Biochemist: A tryptophan on one of the target's helices sits at the heart of this site, with both antibody chains gathered around it. The target is a DUF982 domain-containing protein from the Rhizobium/Agrobacterium group, and the binder is an antibody Fv.

The target sequence is: MTDEKPWKRPLTIAIGSVKYVVKSARDAAWLLADKWPVLTGDAFVRALKACAAVMEGKRGGGHARQALIAAARDANLQIEG

The starting heavy and light variable domains are: VH: QVQLVQSGAEVKKPGSSVKVSCKASGGTSNLRSASWVRQAPGQGLEWMGWIIPVLGKTNYAQKFQGRVIITADESSNTAYMELNSLKSEDTAVYYCAKDSIRRDEETGDIQNQGLAIWGQGTMVTVSS VL: DIVLTQTPLSLPVSLGDQASISCRSSQSLLDSYGNNFLHWYLQKPGQSPKLLIYKGSNRDSGVPDRFSGSGSGTDFTLKISRVEAEDLGVYFCSQYDFFGPVTFGAGTKLELK

A model of the two together, with the target as the first chain:
Amino acid sequence: MTDEKPWKRPLTIAIGSVKYVVKSARDAAWLLADKWPVLTGDAFVRALKACAAVMEGKRGGGHARQALIAAARDANLQIEG
Amino acid sequence: QVQLVQSGAEVKKPGSSVKVSCKASGGTSNLRSASWVRQAPGQGLEWMGWIIPVLGKTNYAQKFQGRVIITADESSNTAYMELNSLKSEDTAVYYCAKDSIRRDEETGDIQNQGLAIWGQGTMVTVSS
Amino acid sequence: DIVLTQTPLSLPVSLGDQASISCRSSQSLLDSYGNNFLHWYLQKPGQSPKLLIYKGSNRDSGVPDRFSGSGSGTDFTLKISRVEAEDLGVYFCSQYDFFGPVTFGAGTKLELK
Repeated sequence: MTDEKPWKRPLTIAIGSVKYVVKSARDAAWLLADKWPVLTGDAFVRALKACAAVMEGKRGGGHARQALIAAARDANLQIEG
Repeated sequence: QVQLVQSGAEVKKPGSSVKVSCKASGGTSNLRSASWVRQAPGQGLEWMGWIIPVLGKTNYAQKFQGRVIITADESSNTAYMELNSLKSEDTAVYYCAKDSIRRDEETGDIQNQGLAIWGQGTMVTVSS
Repeated sequence: DIVLTQTPLSLPVSLGDQASISCRSSQSLLDSYGNNFLHWYLQKPGQSPKLLIYKGSNRDSGVPDRFSGSGSGTDFTLKISRVEAEDLGVYFCSQYDFFGPVTFGAGTKLELK
């Protein structure tokens, strides 16, 4: 497993009244797996797959970041970053 | 807040199979990942595998590859572990467990807690 | 594969003693963010394992501050500053990060002399 570099621009995602700071594909995978409000749908599944691909060294960290942004938008979550 | 409740104890004969269930309830009750861990009497903890149902992805410990099948039913929030070709050495307590995260209140950072939530365990006895 | 080696396997103590348990990993558990994916559990007789320390040094909710975790990379230590009767049981270290396999140490039995 290739060690992933931190994202230059972290994302802040609001889920309910709580804001999470996401700094890597690893952070994103954990957030999607434990706290995400949507359990199905193409954007959610693609985001989790993107995180796995980055953590396996198959894609760059930006791939997971973009997929997470798309999943957050699909779930109508507020994002910053 | 999330609870994992497992099926009851079982007594099995050598050569048979067992299927243990693990249902998540409470909190964010949807079971997005699950691990299975067993413990023979007087022995340590032995990871068997995990599942991520939405990806159809499983990972099995080498020792159990070919004998263990981990599945999930997303509609019932239940994971299953099936162990085939049972031997007396498979006598153990079987646990399901799931990961969890915490949020750092000052920074908002995500803090993973590993396998933070465990079921009560299911005793499986294999005897003739 | 990652191997976790705990020492000692049995740790006899008197109540009030300081106790120290070591966990050594065959590979570094430290990532580029400074996270150590090493966790500590206590299993009391007849009970499921219970999380004590996550990511090397962070106490789980409700865990008394007499428990502390330290170390980084390959060498980790769990300390109990003053052993109480409720602390008796078997301590396991474990490595786990999402998408990866899970490994447990063999366990350290904390027991009365």

How does the antibody meet that tryptophan?

Structural biologist: That is target W30, and CDR-H3 and CDR-L3 both lie against it. The structures here, like every effect on binding, come from a computational model rather than from measurement. Numbering is sequential along each chain, not by an antibody scheme. I call antibody residues heavy or light, so any other numbered residue is the target's. Each variant is built on the best design so far, the template, and compared with it.

Biochemist: What happens with heavy I101->V together with light F37->L?

Structural biologist: Predicted binding is about the same, so the template stays. In CDR-H3, the isoleucine touches target W30, L31, D34 and K35. Valine, one carbon shorter, gives up L31 and K35 but keeps the others, including a hydrogen bond from its backbone to D34. In CDR-L1, leucine only grazes R26, where phenylalanine rests against it, and light S32 loses a hydrogen bond to D3. Together, these losses seem tolerable.

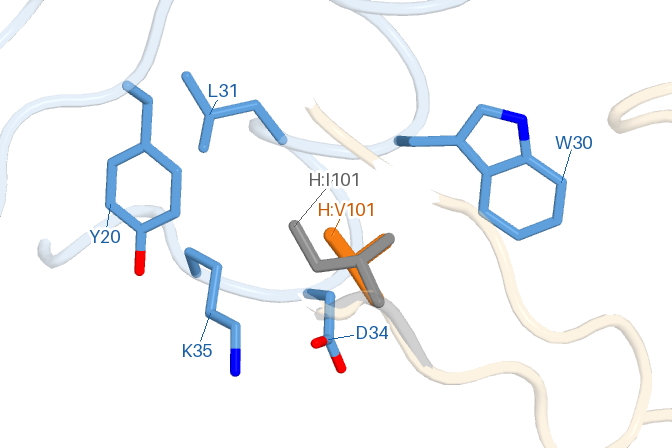
Heavy I101->V beside target Y20, W30, L31, D34 and K35, with the old side chain gray, the new one orange and target residues blue. Only one of the repeated predictions is pictured each time, with dashes for its possible hydrogen bonds; the description keeps to bonds found in a majority of the models.

Biochemist: And heavy R103->I, further along CDR-H3?

Structural biologist: It ranks level with the template and is not kept. Both side chains lie against V18 and Y20 on a target strand, but isoleucine lacks arginine's hydrogen bond to the K19 backbone. The positive charge appears dispensable here.

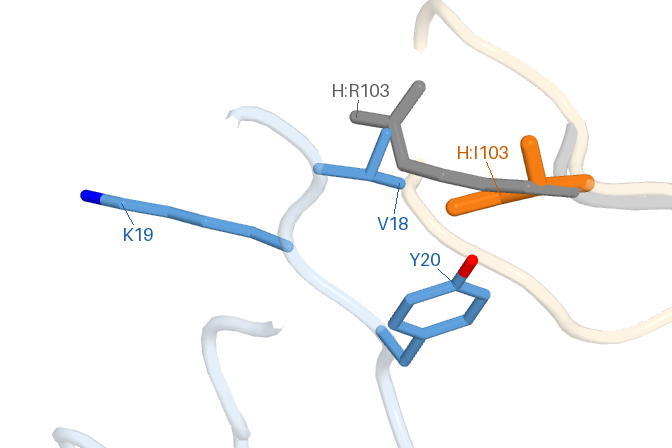
Heavy R103->I with target V18, K19 and Y20.

Biochemist: What does light D31->N do?

Structural biologist: The prediction hardly moves, and aspartate stays. In CDR-L1 it forms a salt bridge with target R26 but also sits near the like charge of D3. Neutral asparagine makes little contact with either, and light F37 slips off R26. Removing an attraction and a repulsion together may roughly cancel out.

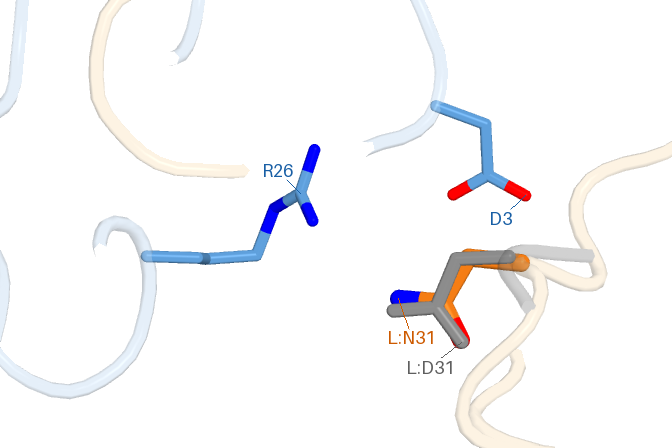
Light D31->N with target D3 and R26.

Biochemist: How about heavy S100->R?

Structural biologist: There is no appreciable predicted change, so it is left behind. An arginine in CDR-H3 near target D34 might suggest a salt bridge, but none appears. Like serine, it only brushes W30 and D34.

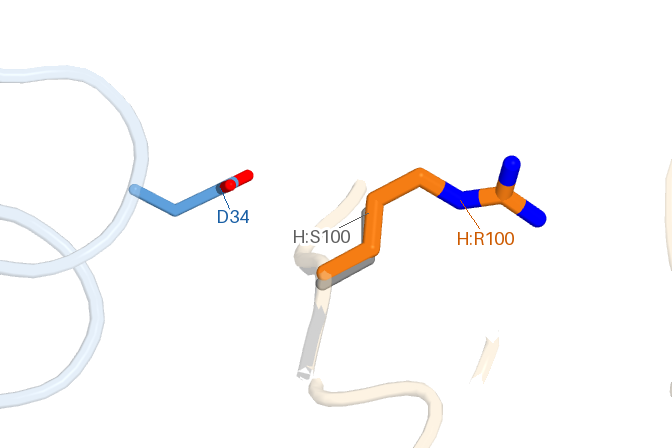
Heavy S100->R near target D34.

Biochemist: And light D97->V, in CDR-L3?

Structural biologist: It ranks about the same, and the template is unchanged. Aspartate makes a salt bridge with target R26 and a hydrogen bond to W30. Valine can make neither, but it nestles against both residues, while light F99 picks up M1. Nonpolar contact may compensate for the lost polar bonds.

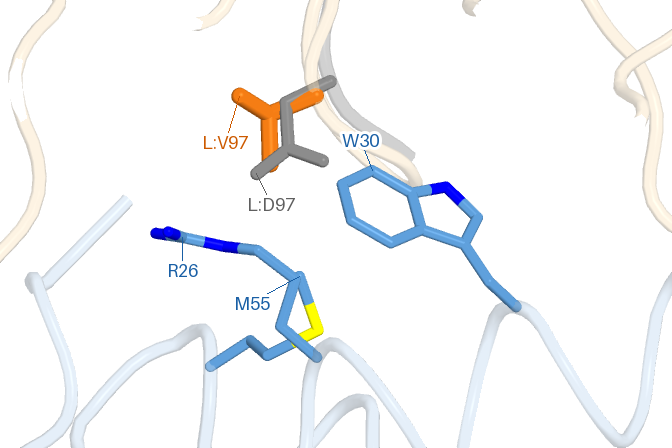
Light D97->V with target R26, W30 and M55.

Biochemist: What about heavy R32->P with heavy D109->K?

Structural biologist: That variant is predicted to bind more weakly and is dropped. The CDR-H1 arginine hydrogen-bonds to the backbone of target L32 and W36 and lies against A33, W36 and L39. Proline retains only A33. In CDR-H3, reversing the charge removes the salt bridge with K23, and the new lysine scarcely reaches V21 or K23. Either substitution, or both, could be responsible.

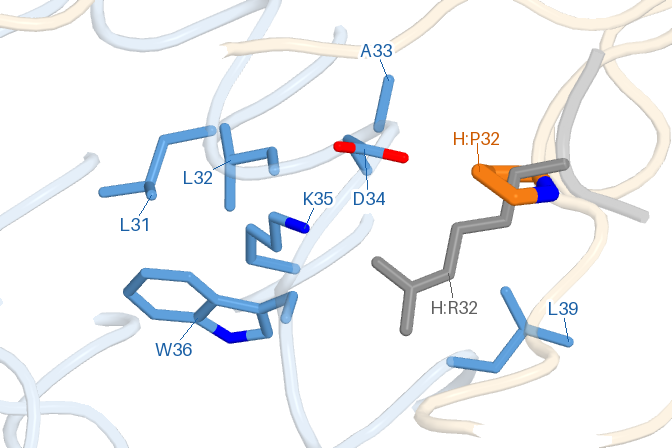
Heavy R32->P with target L32, A33, W36, L39 and their neighbors.

Biochemist: How does heavy K57->R fare?

Structural biologist: It gives a large predicted gain and becomes the template. This CDR-H2 position forms a salt bridge with target E56 both before and after, so the contacts alone don't explain the difference. Arginine's longer reach and flat guanidinium group may meet the carboxylate with better geometry, but that is an inference.

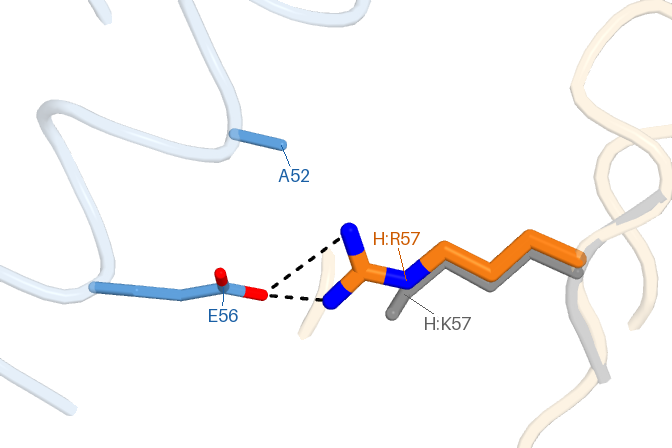
Heavy K57->R with target A52 and E56.

Biochemist: On that template, what does heavy R32->Y do?

Structural biologist: It is predicted to destabilize the complex, so arginine stays. Tyrosine contacts target A33, L39 and F44 but makes neither backbone hydrogen bond. The light chain's contacts shift too: light D97 loses its bond to W30, light F99 leaves C51, and light Y33 loses packing against K23 while gaining a bond to the K5 backbone. Both replacements of heavy R32 forfeit the bonds to L32 and W36, which suggests that arginine suits the backbone carbonyls near the end of this helix.

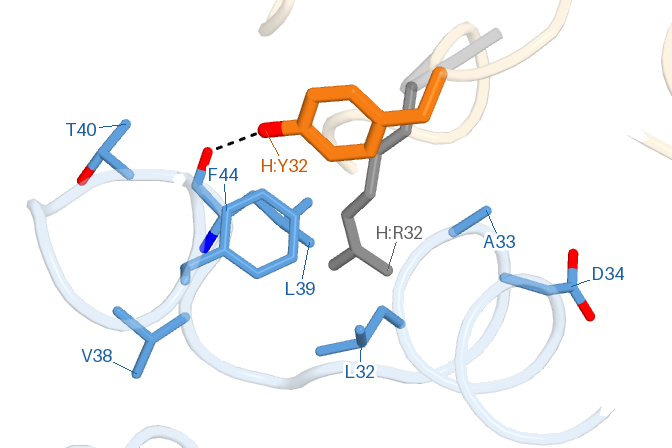
Heavy R32->Y with target L32, A33, L39, F44 and nearby residues.

Biochemist: What about light Y33->T?

Structural biologist: It is predicted to bind about as tightly, and the template stands. In this template, the CDR-L1 tyrosine touches target P6, K23 and S24 and hydrogen-bonds to the backbone of W7 and K23. Threonine keeps only P6. The contacts don't reveal why losing so much costs so little.

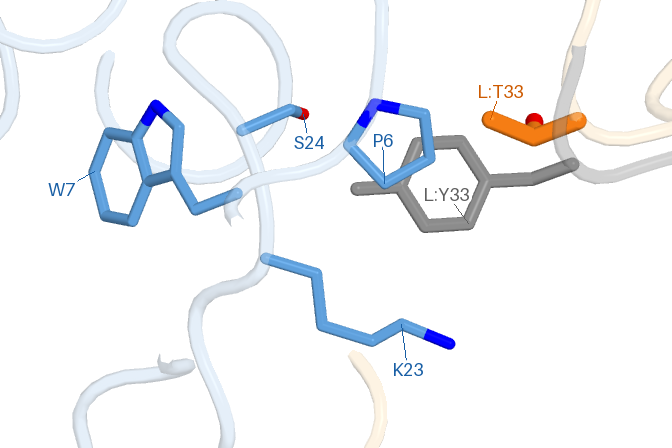
Light Y33->T with target P6, W7, K23 and S24.

Biochemist: And light Y33->P?

Structural biologist: The ranking again holds steady, with nothing carried forward. Proline likewise keeps only target P6, and light S32 loses its hydrogen bond to the E4 backbone. Both replacements suggest that the tyrosine's extra contacts contribute little overall.

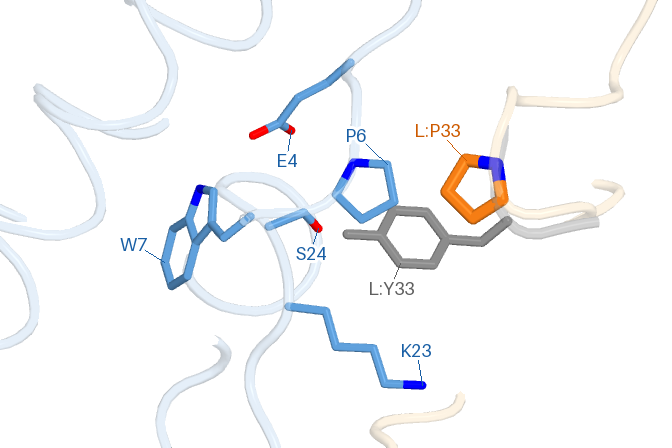
Light Y33->P with target E4, P6, W7, K23 and S24.

Biochemist: What happens when heavy R103->S is paired with light Y33->T?

Structural biologist: The pair is predicted to bind more tightly, and both enter the template. Serine gives up target V18 but keeps the Y20 contact and the hydrogen bond to the K19 backbone, a bond that isoleucine lacks. Threonine again touches only P6. Elsewhere, heavy D99 now sits near the like charge of D34.

Since light Y33->T alone is neutral, the gain points to the serine or to the combination, but no variant has the serine alone. Perhaps it keeps the backbone bond without the cost of immobilizing a long, charged side chain.

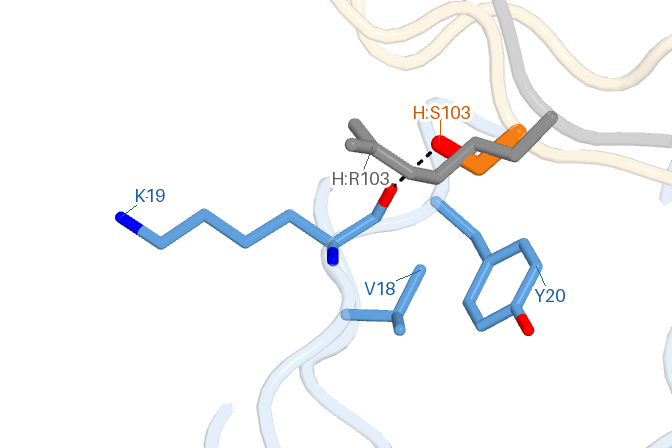
Heavy R103->S with target V18, K19 and Y20.

Biochemist: How about heavy K98->L?

Structural biologist: That is a predicted loss, and lysine is retained. At the start of CDR-H3 it forms a salt bridge with target D34, whereas leucine finds no consistent contact with the target. The acidic side chain seems to favor a positive partner here.

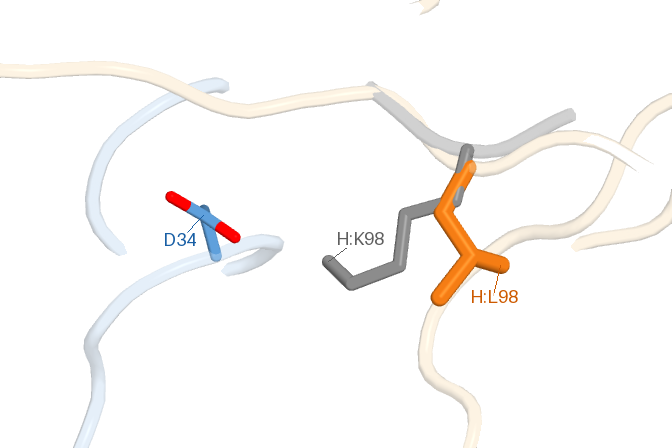
Heavy K98->L near target D34.

Biochemist: And heavy V54->M, in CDR-H2?

Structural biologist: It ranks lower, so valine stays. Valine rests against target F44. Methionine keeps that contact and adds V45, while light F99 gains M1, so the contacts don't account for the result. A compact, branched side chain may fit this hydrophobic patch better than a long, flexible one.

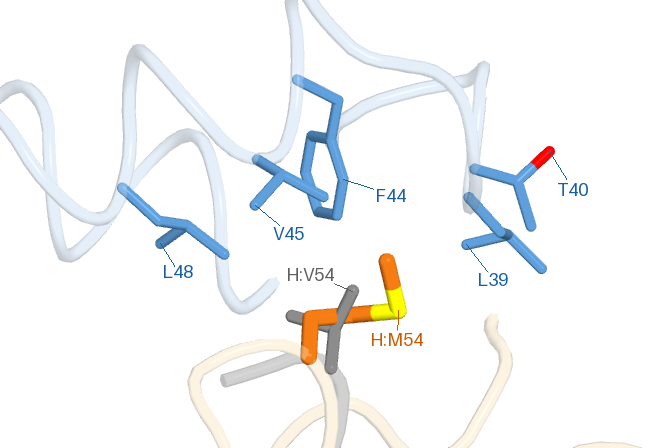
Heavy V54->M with target L39, T40, F44, V45 and L48.

Biochemist: How does light F37->L fare on its own?

Structural biologist: Predicted binding is essentially unchanged, and the template keeps phenylalanine. By now the ring only skims target R26, and leucine does the same, so there seems to be little at stake in the exchange.

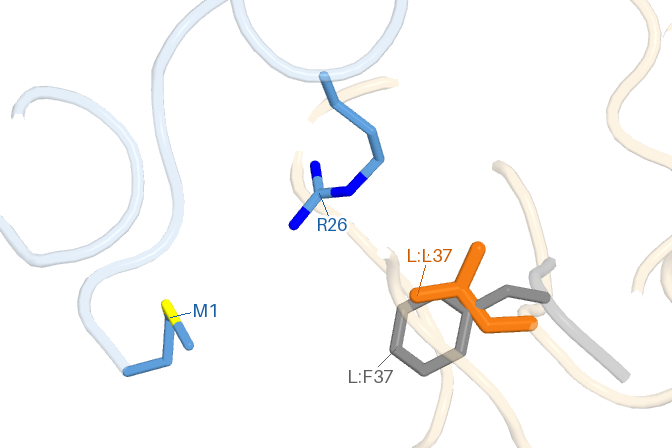
Light F37->L with target M1 and R26.

Biochemist: What does heavy D99->F do?

Structural biologist: It is predicted to stabilize the complex and joins the template. The CDR-H3 aspartate touches target W30 but puts a negative charge near D34. Phenylalanine removes that charge and spreads across W30, A33 and D34. Heavy I101 also gains a hydrogen bond from its backbone to K35, though light F99 loses C51. Relief of repulsion and aromatic packing against the tryptophan probably both help.

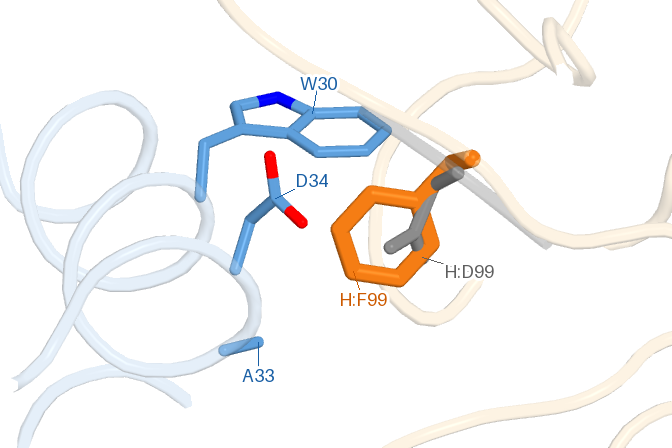
Heavy D99->F with target W30, A33 and D34.

Biochemist: Which design is best overall?

Structural biologist: The one carrying heavy K57->R, heavy D99->F, heavy R103->S and light Y33->T. It ranks far higher than the starting antibody, and its interface is predicted with confidence.

Its sequences are: VH: QVQLVQSGAEVKKPGSSVKVSCKASGGTSNLRSASWVRQAPGQGLEWMGWIIPVLGRTNYAQKFQGRVIITADESSNTAYMELNSLKSEDTAVYYCAKFSIRSDEETGDIQNQGLAIWGQGTMVTVSS VL: DIVLTQTPLSLPVSLGDQASISCRSSQSLLDSTGNNFLHWYLQKPGQSPKLLIYKGSNRDSGVPDRFSGSGSGTDFTLKISRVEAEDLGVYFCSQYDFFGPVTFGAGTKLELK

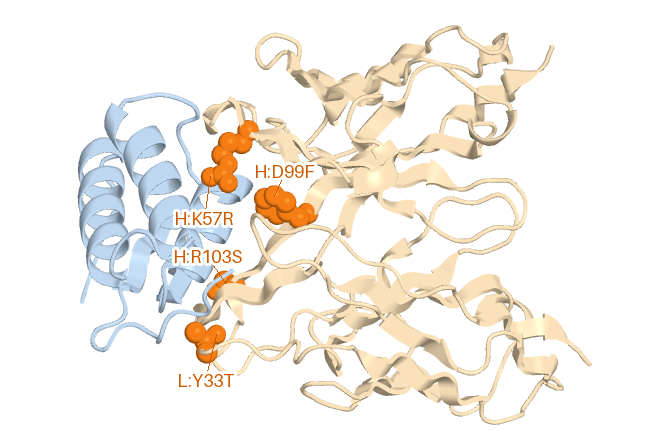
The whole final complex, with the target pale blue, the antibody pale orange and the side chains that differ from the start as orange spheres.

Biochemist: So what does this target want from a binder?

Structural biologist: The predictions favor a largely aromatic and nonpolar cover over target W30 and A33, supplied by heavy F99, heavy I101, light Y96 and light F98. Around that core they favor well-placed positive side chains: heavy K98 for D34, heavy R32 for the backbone of L32 and W36, and arginine rather than lysine at heavy 57 for E56. Compact heavy V54 appears to suit F44. Small polar residues at heavy 103 and light 33 are favored as a pair, with the serine holding the backbone of the target strand.

The predictions argue against an acid at heavy 99 beside D34, against giving up the polar bonds of heavy R32 or heavy K98, and against lengthening heavy V54 to methionine. The light-chain positions tested around R26 and the target's N-terminal loop are more forgiving, so a contact seen in a model need not be one that predicted binding depends on.